# Nanobody design against fungal tubulin-specific chaperone A

The target is tubulin-specific chaperone A from a fungus of uncertain classification (Fungi incertae sedis), possibly just one domain of the protein. The site is a largely helical surface that mixes aromatic, aliphatic and charged side chains.

Target sequence: MSTIQRHLEIKTGVVKRIYKEGLYYIKEKDQQQAKIDKMVENGEDEYDIKKQREVLDETLRMIPDGKKRLAAAYQELQTLVLQNAEEPSVNATKEFKNASELLKEIEL

Starting nanobody: QVQLVESGGGLVQVGGSLRLSCVVSGSKFGLHFIGWYRQAPGKRREMVADISSEGSTNYAGSVKGRFTISRDNAKKTSYLQMNNVKPEDTGVYYCRLFGFNSYWGQGTQVTVSS

In silico complex, binder last:
């Protein structure tokens, strides 16, 4: 495996990991909001609701940070793909194909 | 561009079964959660079930044990198997491709008749 192939593989893994982490935070946000909405509807204790809103706030802060990290990792991978797009010893490899496919699946 | 198309809705008798399908077009599928939501007239849209890219499922309490969500990554399709349906299951069912941006289908009507 060449140095370029190794870098493609590593950066692809980083992008994928950051993206999946971001999706889990967004799902956690939706779940927590739905939980809070039901607590309010049911007239539950205001202190308990406040504690759940604090948990939601922590999750909400993670989403912009995740988007920023994703954009940086995406750009690094994209640059490496573009730099090697015309190199047959790289552009025919599975590492290059996997990276290219991942970039198509992710929306910044 | 991402599009979601639901199908399989219709009239079903109380206690019956119905299978909904959601086909996702475009390049976004394999990393995303797929969810099913429903909305009765005058009510907010509520989560029914969702499934992660790895196959982990989550269900609303009102449908647990009766509905099963699944996905076929090769076909870019999610299924919602609705068994032992009840009148309260009536509504428009939407699929959702869950991500930093969410994409929704147009919905498919399910009507449970006695």
């Amino acid at each position: 495996m060449s140095t370029i192939q190794r870098h493609l593989e590593i950066k692809t893994g980083v992008v994928k990991r950051i993206y999946k982490e971001g999706l889990y935070y967004i799902k956690e946000k939706d779940q927590q909001q739905a939980k809070i909405d039901k607590m309010v509807e049911n007239g539950e204790d205001e202190y308990d609701i406040k504690k759940q809103r604090e948990v939601l706030d922590e999750t909400l802060r993670m989403i912009p940070d995740g988007k920023k990290r994703l954009a940086a990792a995406y750009q690094e991978l994209q640059t490496l793909v573009l730099q090697n797009a015309e190199e047959p010893s790289v552009n025919a490899t599975k590492e290059f194909k996997n990276a290219s496919e991942l970039l198509k699946e992710i929306e910044l | 561009q991402v599009q979601l198309v639901e199908s399989g809705g219709g009239l079903v008798q109380v206690g019956g079964s119905l299978r909904l399908s959601c086909v996702v077009s475009g390049s976004k599928f394999g990393l995303h959660f797929i969810g099913w939501y429903r909305q009765a007239p005058g009510k907010r849209r509520e989560m029914v079930a969702d499934i992660s890219s790895e196959g982990s499922t989550n269900y609303a309490g009102s449908v647990k044990g009766r509905f099963t969500i699944s996905r076929d990554n090769a076909k870019k399709t999610s299924y919602l198997q609705m068994n032992n349906v009840k009148p309260e299951d009536t509504g428009v069912y939407y699929c959702r491709l869950f991500g930093f941006n969410s994409y929704w289908g147009q919905g498919t009507q399910v009507t449970v008749s006695s």

Numbering is sequential along each chain and follows no antibody scheme. All structures and outcomes here are computed predictions, untested by experiment. Each trial mutates the reference, meaning the best design so far, and mutations carry forward only where stated.

## CDR1 and CDR3 on the helical face

Trial 1 combines F33H in CDR1 with R96V in CDR3. Binder F33 packs against target Y24, and binder R96 forms a salt bridge with target D30. Predicted binding falls sharply with the pair. The variant has no reliable docking position. A more polar ring and a lost charge could both contribute.

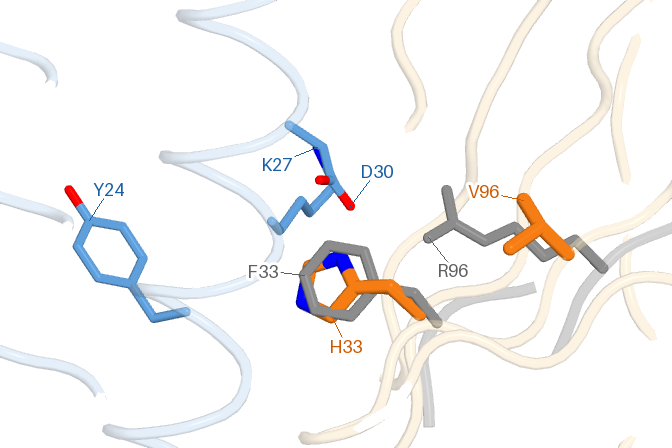
F33H and R96V near target Y24, K27 and D30, with old side chains gray, new ones orange and target residues blue. Throughout, dashed lines are the polar contacts of just the one model drawn; a bond that most other predictions lack is treated as absent in the text.

Trial 2 makes K28N in CDR1, where the lysine rests against target E105. The mutation appears inconsequential for predicted binding. Asparagine keeps the contact, suggesting that a positive charge is unnecessary here.

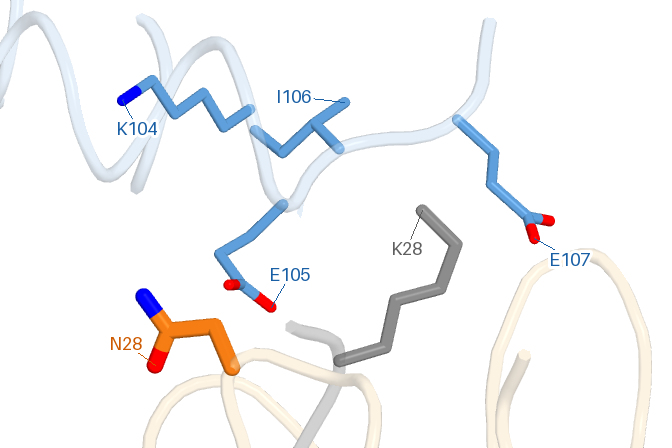
K28N beside target K104, E105, I106 and E107.

Trial 3 brings together S27W, L31N, F33G and F100I. Binder S27 grazes target E105, L31 lies against target K16, Y19 and L102, F33 meets target Y24, and F100 nestles among target Y19, G22, I26, K67 and L70. Once these are made, the binder is expected to grip far more loosely than the reference. Its placement becomes uncertain, plausibly because three hydrophobic contacts are altered at once.

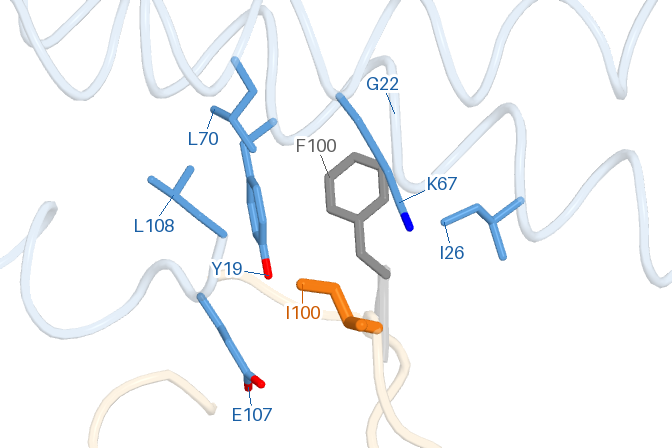
F100I, overlaid on the earlier design's pose, with target Y19, I26, K67 and L70.

Trial 4 tests L31F, replacing the leucine that touches target K16, Y19 and L102. The modelled complex is about as stable as before. The ring trades target Y19 for E105, and binder F33 picks up target K20, so the extra bulk seems to rearrange contacts without net benefit.

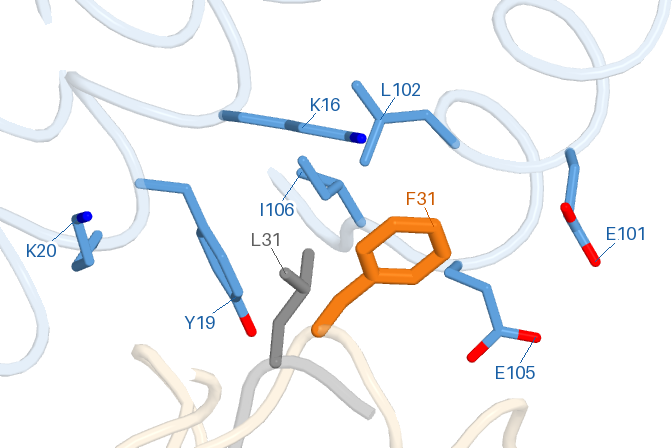
L31F among target K16, Y19, L102 and E105.

## CDR2 and the target's lysines

Trial 5 introduces S53D at a serine that only brushes target K20. Of the two designs, the variant is the better predicted binder. Aspartate packs against K20 and forms a salt bridge, joining binder E54 on that lysine. The added charge pairing probably explains the gain, and S53D enters the reference.

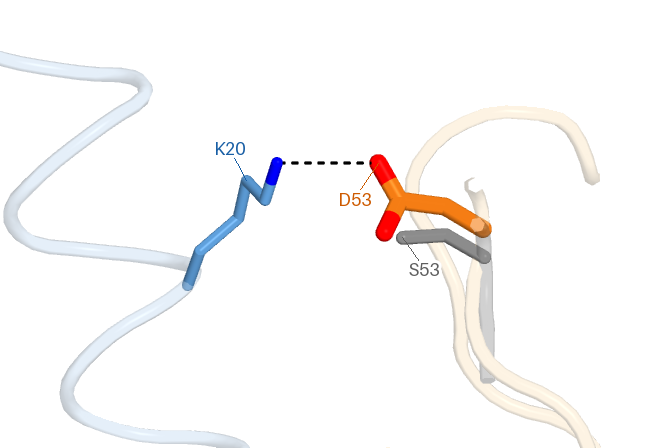
S53D next to target K20.

Trial 6 pairs S52T with N58D. Binder S52 makes slight contact with target Y24, as N58 does with target K27 and Q31. With both applied, predicted binding goes up. T52 packs on Y24, while D58 forms a salt bridge with K27 and a hydrogen bond to Q31. Binder F33 also reaches target K20. Either threonine's extra methyl or the new charge could be responsible, and both mutations carry forward.

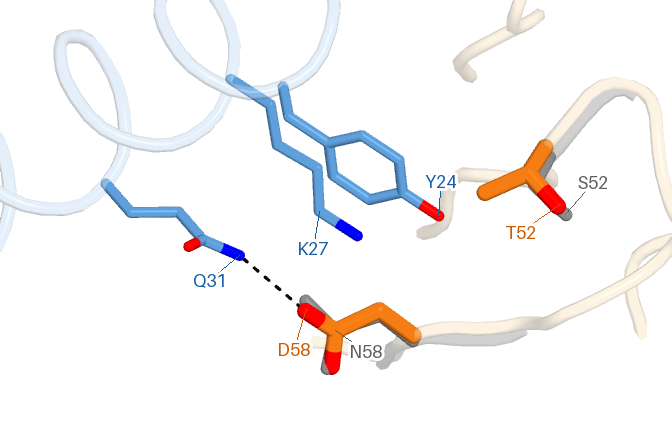
S52T and N58D with target Y24, K27 and Q31.

## The surface around target Y19 and Y24

Trial 7 makes F29Y, R96F, G99N and F100N. Binder F29 has no lasting target contact, R96 pairs with target D30, G99 skims target Y19, L23 and I26, and F100 fills the patch between target Y19 and L70. Computed binding drops steeply. No dependable pose emerges. Removing a salt bridge while putting an amide into a largely hydrophobic patch is a likely cause, though the mutations cannot be separated.

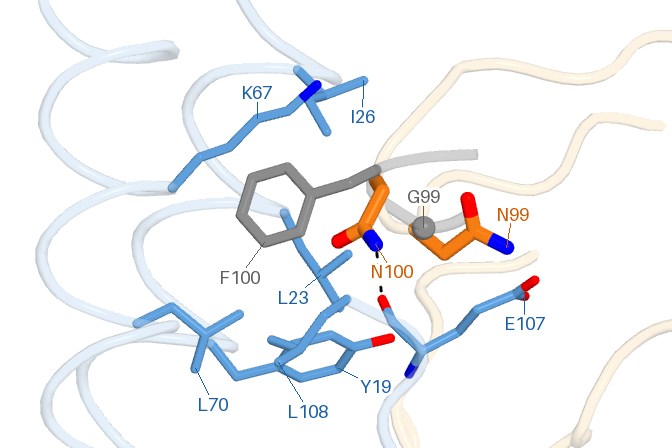
G99N and F100N near target Y19, L23, I26 and L70.

Trial 8 tests F33S alone, at a ring that now covers target K20, L23 and Y24. The mutation appears highly detrimental to predicted binding. Serine holds no steady contact, and binder D50, T52 and F98 lose packing against target K27, Y24 and I26, respectively. The ring therefore seems to support its neighbors' contacts as well as its own.

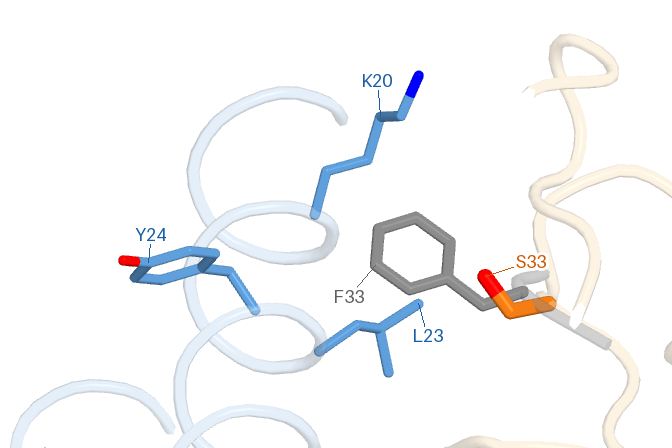
F33S opposite target K20, L23 and Y24.

Trial 9 combines H32N, E54D, F98I and F100L. Binder H32 packs on and hydrogen-bonds to target Y19, E54 pairs with target K20, F98 lies on target I26 and K27, and F100 occupies its broad patch. The resulting binder is expected to hold the target more tightly than the reference does. N32 and D54 preserve their predecessors' interactions, and binder D53 regains packing on target K20. I98 only grazes target L23 and I26, while L100 keeps just target Y19 and L70. These sparser contacts do not explain the gain. All four mutations carry forward.

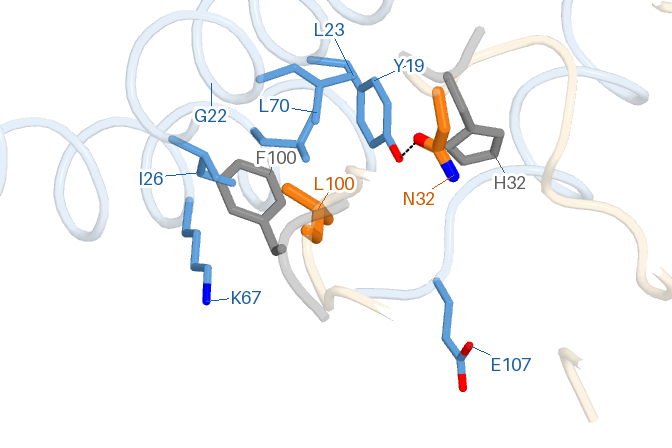
H32N and F100L around target Y19, L23, I26 and L70.

Trial 10 applies L31K and F33S. Binder L31 now touches target Y19, L102, E105 and I106, and F33 covers target K20, L23 and Y24. In the model, the pair greatly destabilizes the complex. K31 keeps Y19 and E105 and adds a backbone hydrogen bond to Y19, but leaves L102 and I106. S33 again disengages, and several CDR2 contacts vanish. Since F33S was so costly alone, the lysine's own effect is unclear.

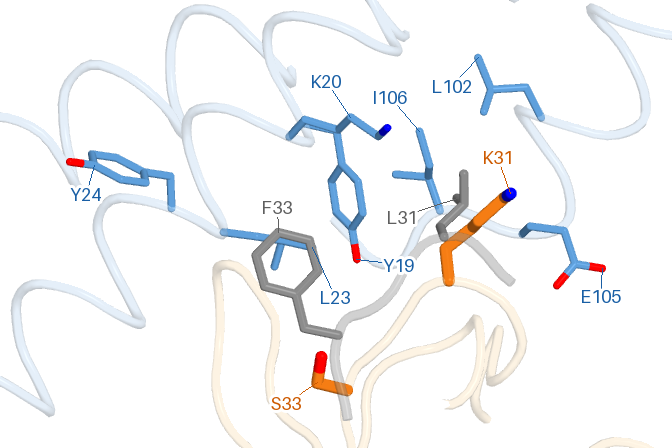
L31K and F33S with target Y19, Y24, L102 and I106.

Trial 11 makes N32Y and T52S, changing the binder's hydrogen-bond partner for target Y19 and a residue packed on target Y24. Between variant and reference, the prediction favors the reference. Y32 leaves Y19 and barely reaches target E107, while S52 only brushes Y24. Tyrosine may be too large and serine too small.

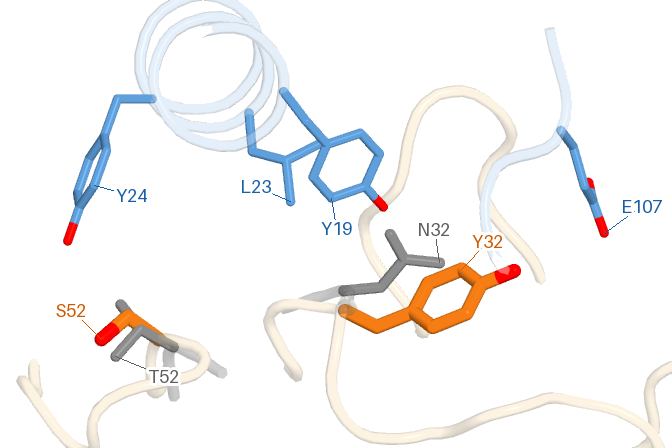
N32Y and T52S near target Y19, Y24 and E107.

## The salt bridges and neighboring packing

Trial 12 combines F33L, D54A, R96N and I98P. Binder F33 sits on target K20, L23 and Y24, D54 and R96 pair with target K20 and D30, and I98 lightly touches target L23 and I26. If all four are applied, binding is predicted to go far down. The variant cannot be placed with confidence. It gives up a ring and two charges, and proline may also distort CDR3.

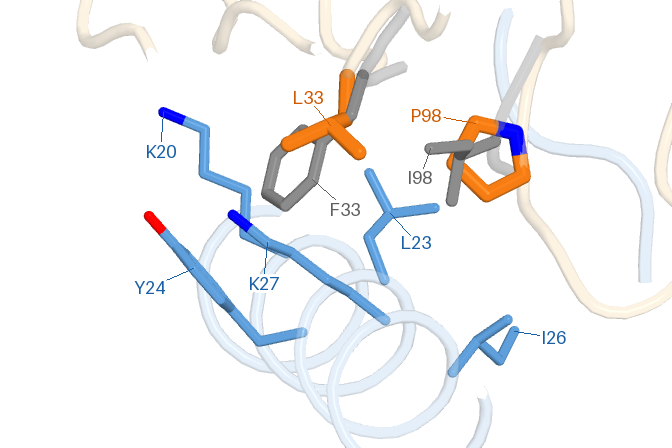
F33L and I98P with target K20, L23, Y24 and I26.

Trial 13 isolates R96N, at the arginine paired with target D30. Predicted binding goes down. Asparagine makes no persistent target contact, probably because it lacks both the reach and the charge to engage D30.

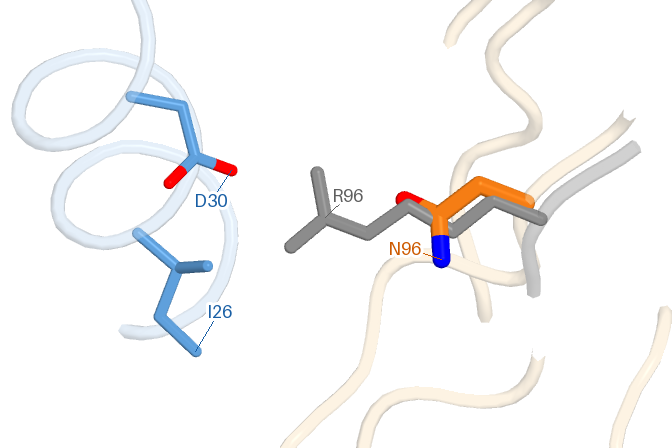
R96N near target I26 and D30.

Trial 14 tests F33V with T52M, at two residues that both pack on target Y24. Together they appear detrimental to modelled binding. M52 stays on Y24, but V33 touches only target L23 and K27, and binder D54 loses its salt bridge with target K20. Hydrophobicity alone may be insufficient at position 33, although methionine could share the blame.

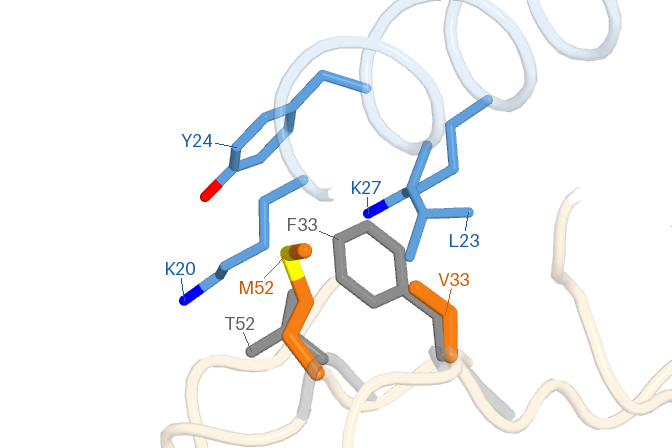
F33V and T52M with target K20, L23, Y24 and K27.

## Contacts with target Y19, K27 and the C-terminal end

Trial 15 makes N32H, returning the starting residue to a position that hydrogen-bonds to target Y19. With this mutation, the binder's expected grip is looser than the reference's. Histidine now only skims target Y19 and L23. It made the hydrogen bond in the starting design, so the preference for asparagine probably depends on the surrounding mutations.

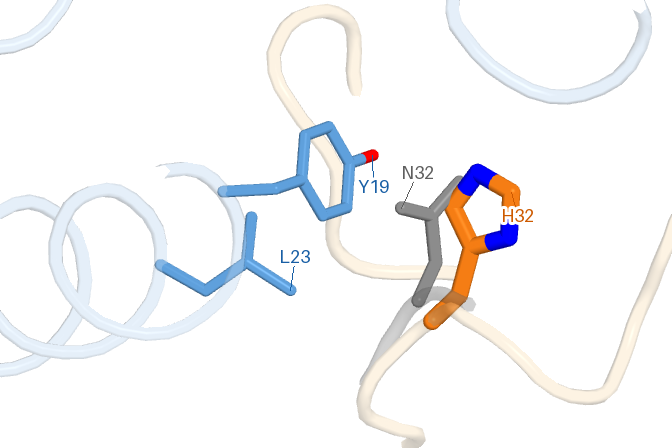
N32H beside target Y19 and L23.

Trial 16 pairs K28R with D58K. Binder K28 now rests on target E107, and D58 engages target K27 and Q31. The pair leaves the computed stability of the complex essentially unchanged. R28 packs on target E105 and makes a backbone hydrogen bond to it, while K58 loses K27 but touches Q31. Either the effects cancel or the salt bridge from position 58 matters little.

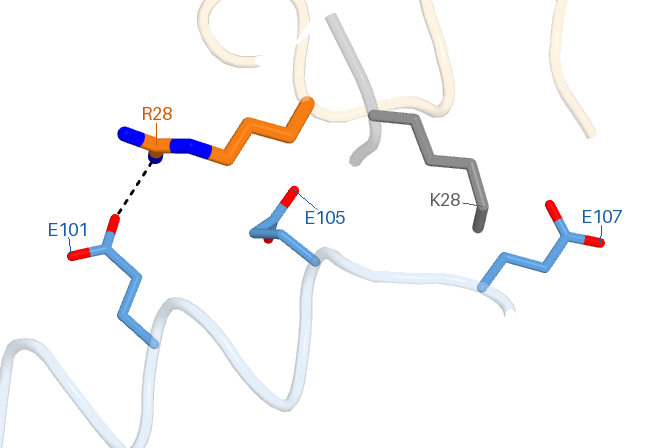
K28R near target E101, E105 and E107.

Trial 17 tests L100I, where leucine packs on target Y19 and L70. The reference is the better predicted binder of the two. Isoleucine keeps both contacts and adds target K67. Elsewhere, binder Y37 gains a hydrogen bond to target D30, binder D53 loses packing on target K20, and binder R96 approaches the like-charged target K29. Branching closer to the backbone may shift the fit unfavorably.

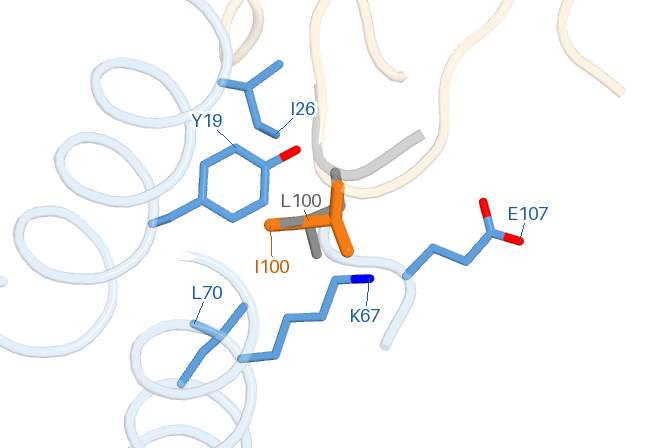
L100I among target Y19, I26, K67 and L70.

Trial 18 combines K28P, N32H, D58K and L100F. The outgoing residues touch target E107, Y19, K27 with Q31, and Y19 with L70, respectively. With these applied, binding is predicted to go down. P28 meets target E105 and F100 regains its broad patch, but H32 loses the hydrogen bond to Y19 and K58 loses the salt bridge with K27. N32H is unfavorable alone, so phenylalanine cannot be singled out.

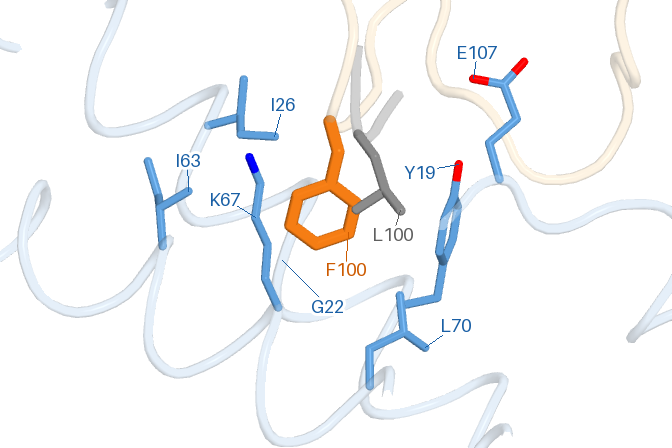
L100F with target Y19, G22, I26, I63, K67 and L70.

## The whole interface

The best design overall comes from trial 9 and carries H32N, S52T, S53D, E54D, N58D, F98I and F100L. It is predicted to bind far better than the start, with a confidently modelled interface.

Final sequence: QVQLVESGGGLVQVGGSLRLSCVVSGSKFGLNFIGWYRQAPGKRREMVADITDDGSTDYAGSVKGRFTISRDNAKKTSYLQMNNVKPEDTGVYYCRLIGLNSYWGQGTQVTVSS

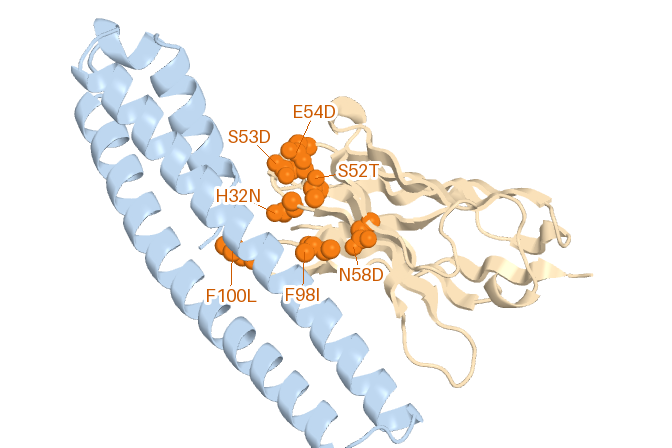
The final complex, with the target pale blue, the binder pale orange and side chains that differ from the start as orange spheres.

The predictions favor a hydrophobic center bordered by complementary charges. Binder F33 supplies a ring over target K20, L23 and Y24, with T52 alongside. Target Y19 is best served here by a compact hydrogen-bonding asparagine at binder position 32, leucine at 100, and leucine or phenylalanine nearby at 31.

Around that center, the favored design sets acidic D53 and D54 against target K20, acidic D50 and D58 against target K27, and long, basic R96 against target D30. Support is clearest for D53 and R96, each tested alone. Framework R44 also pairs with target E41 but is never varied, and binder position 28 looks permissive.

The predictions argue against shrinking F33, removing the charge of R96, putting a ring at position 32 in the final design, or swapping L100 for isoleucine. Broader contact does not by itself improve predicted binding.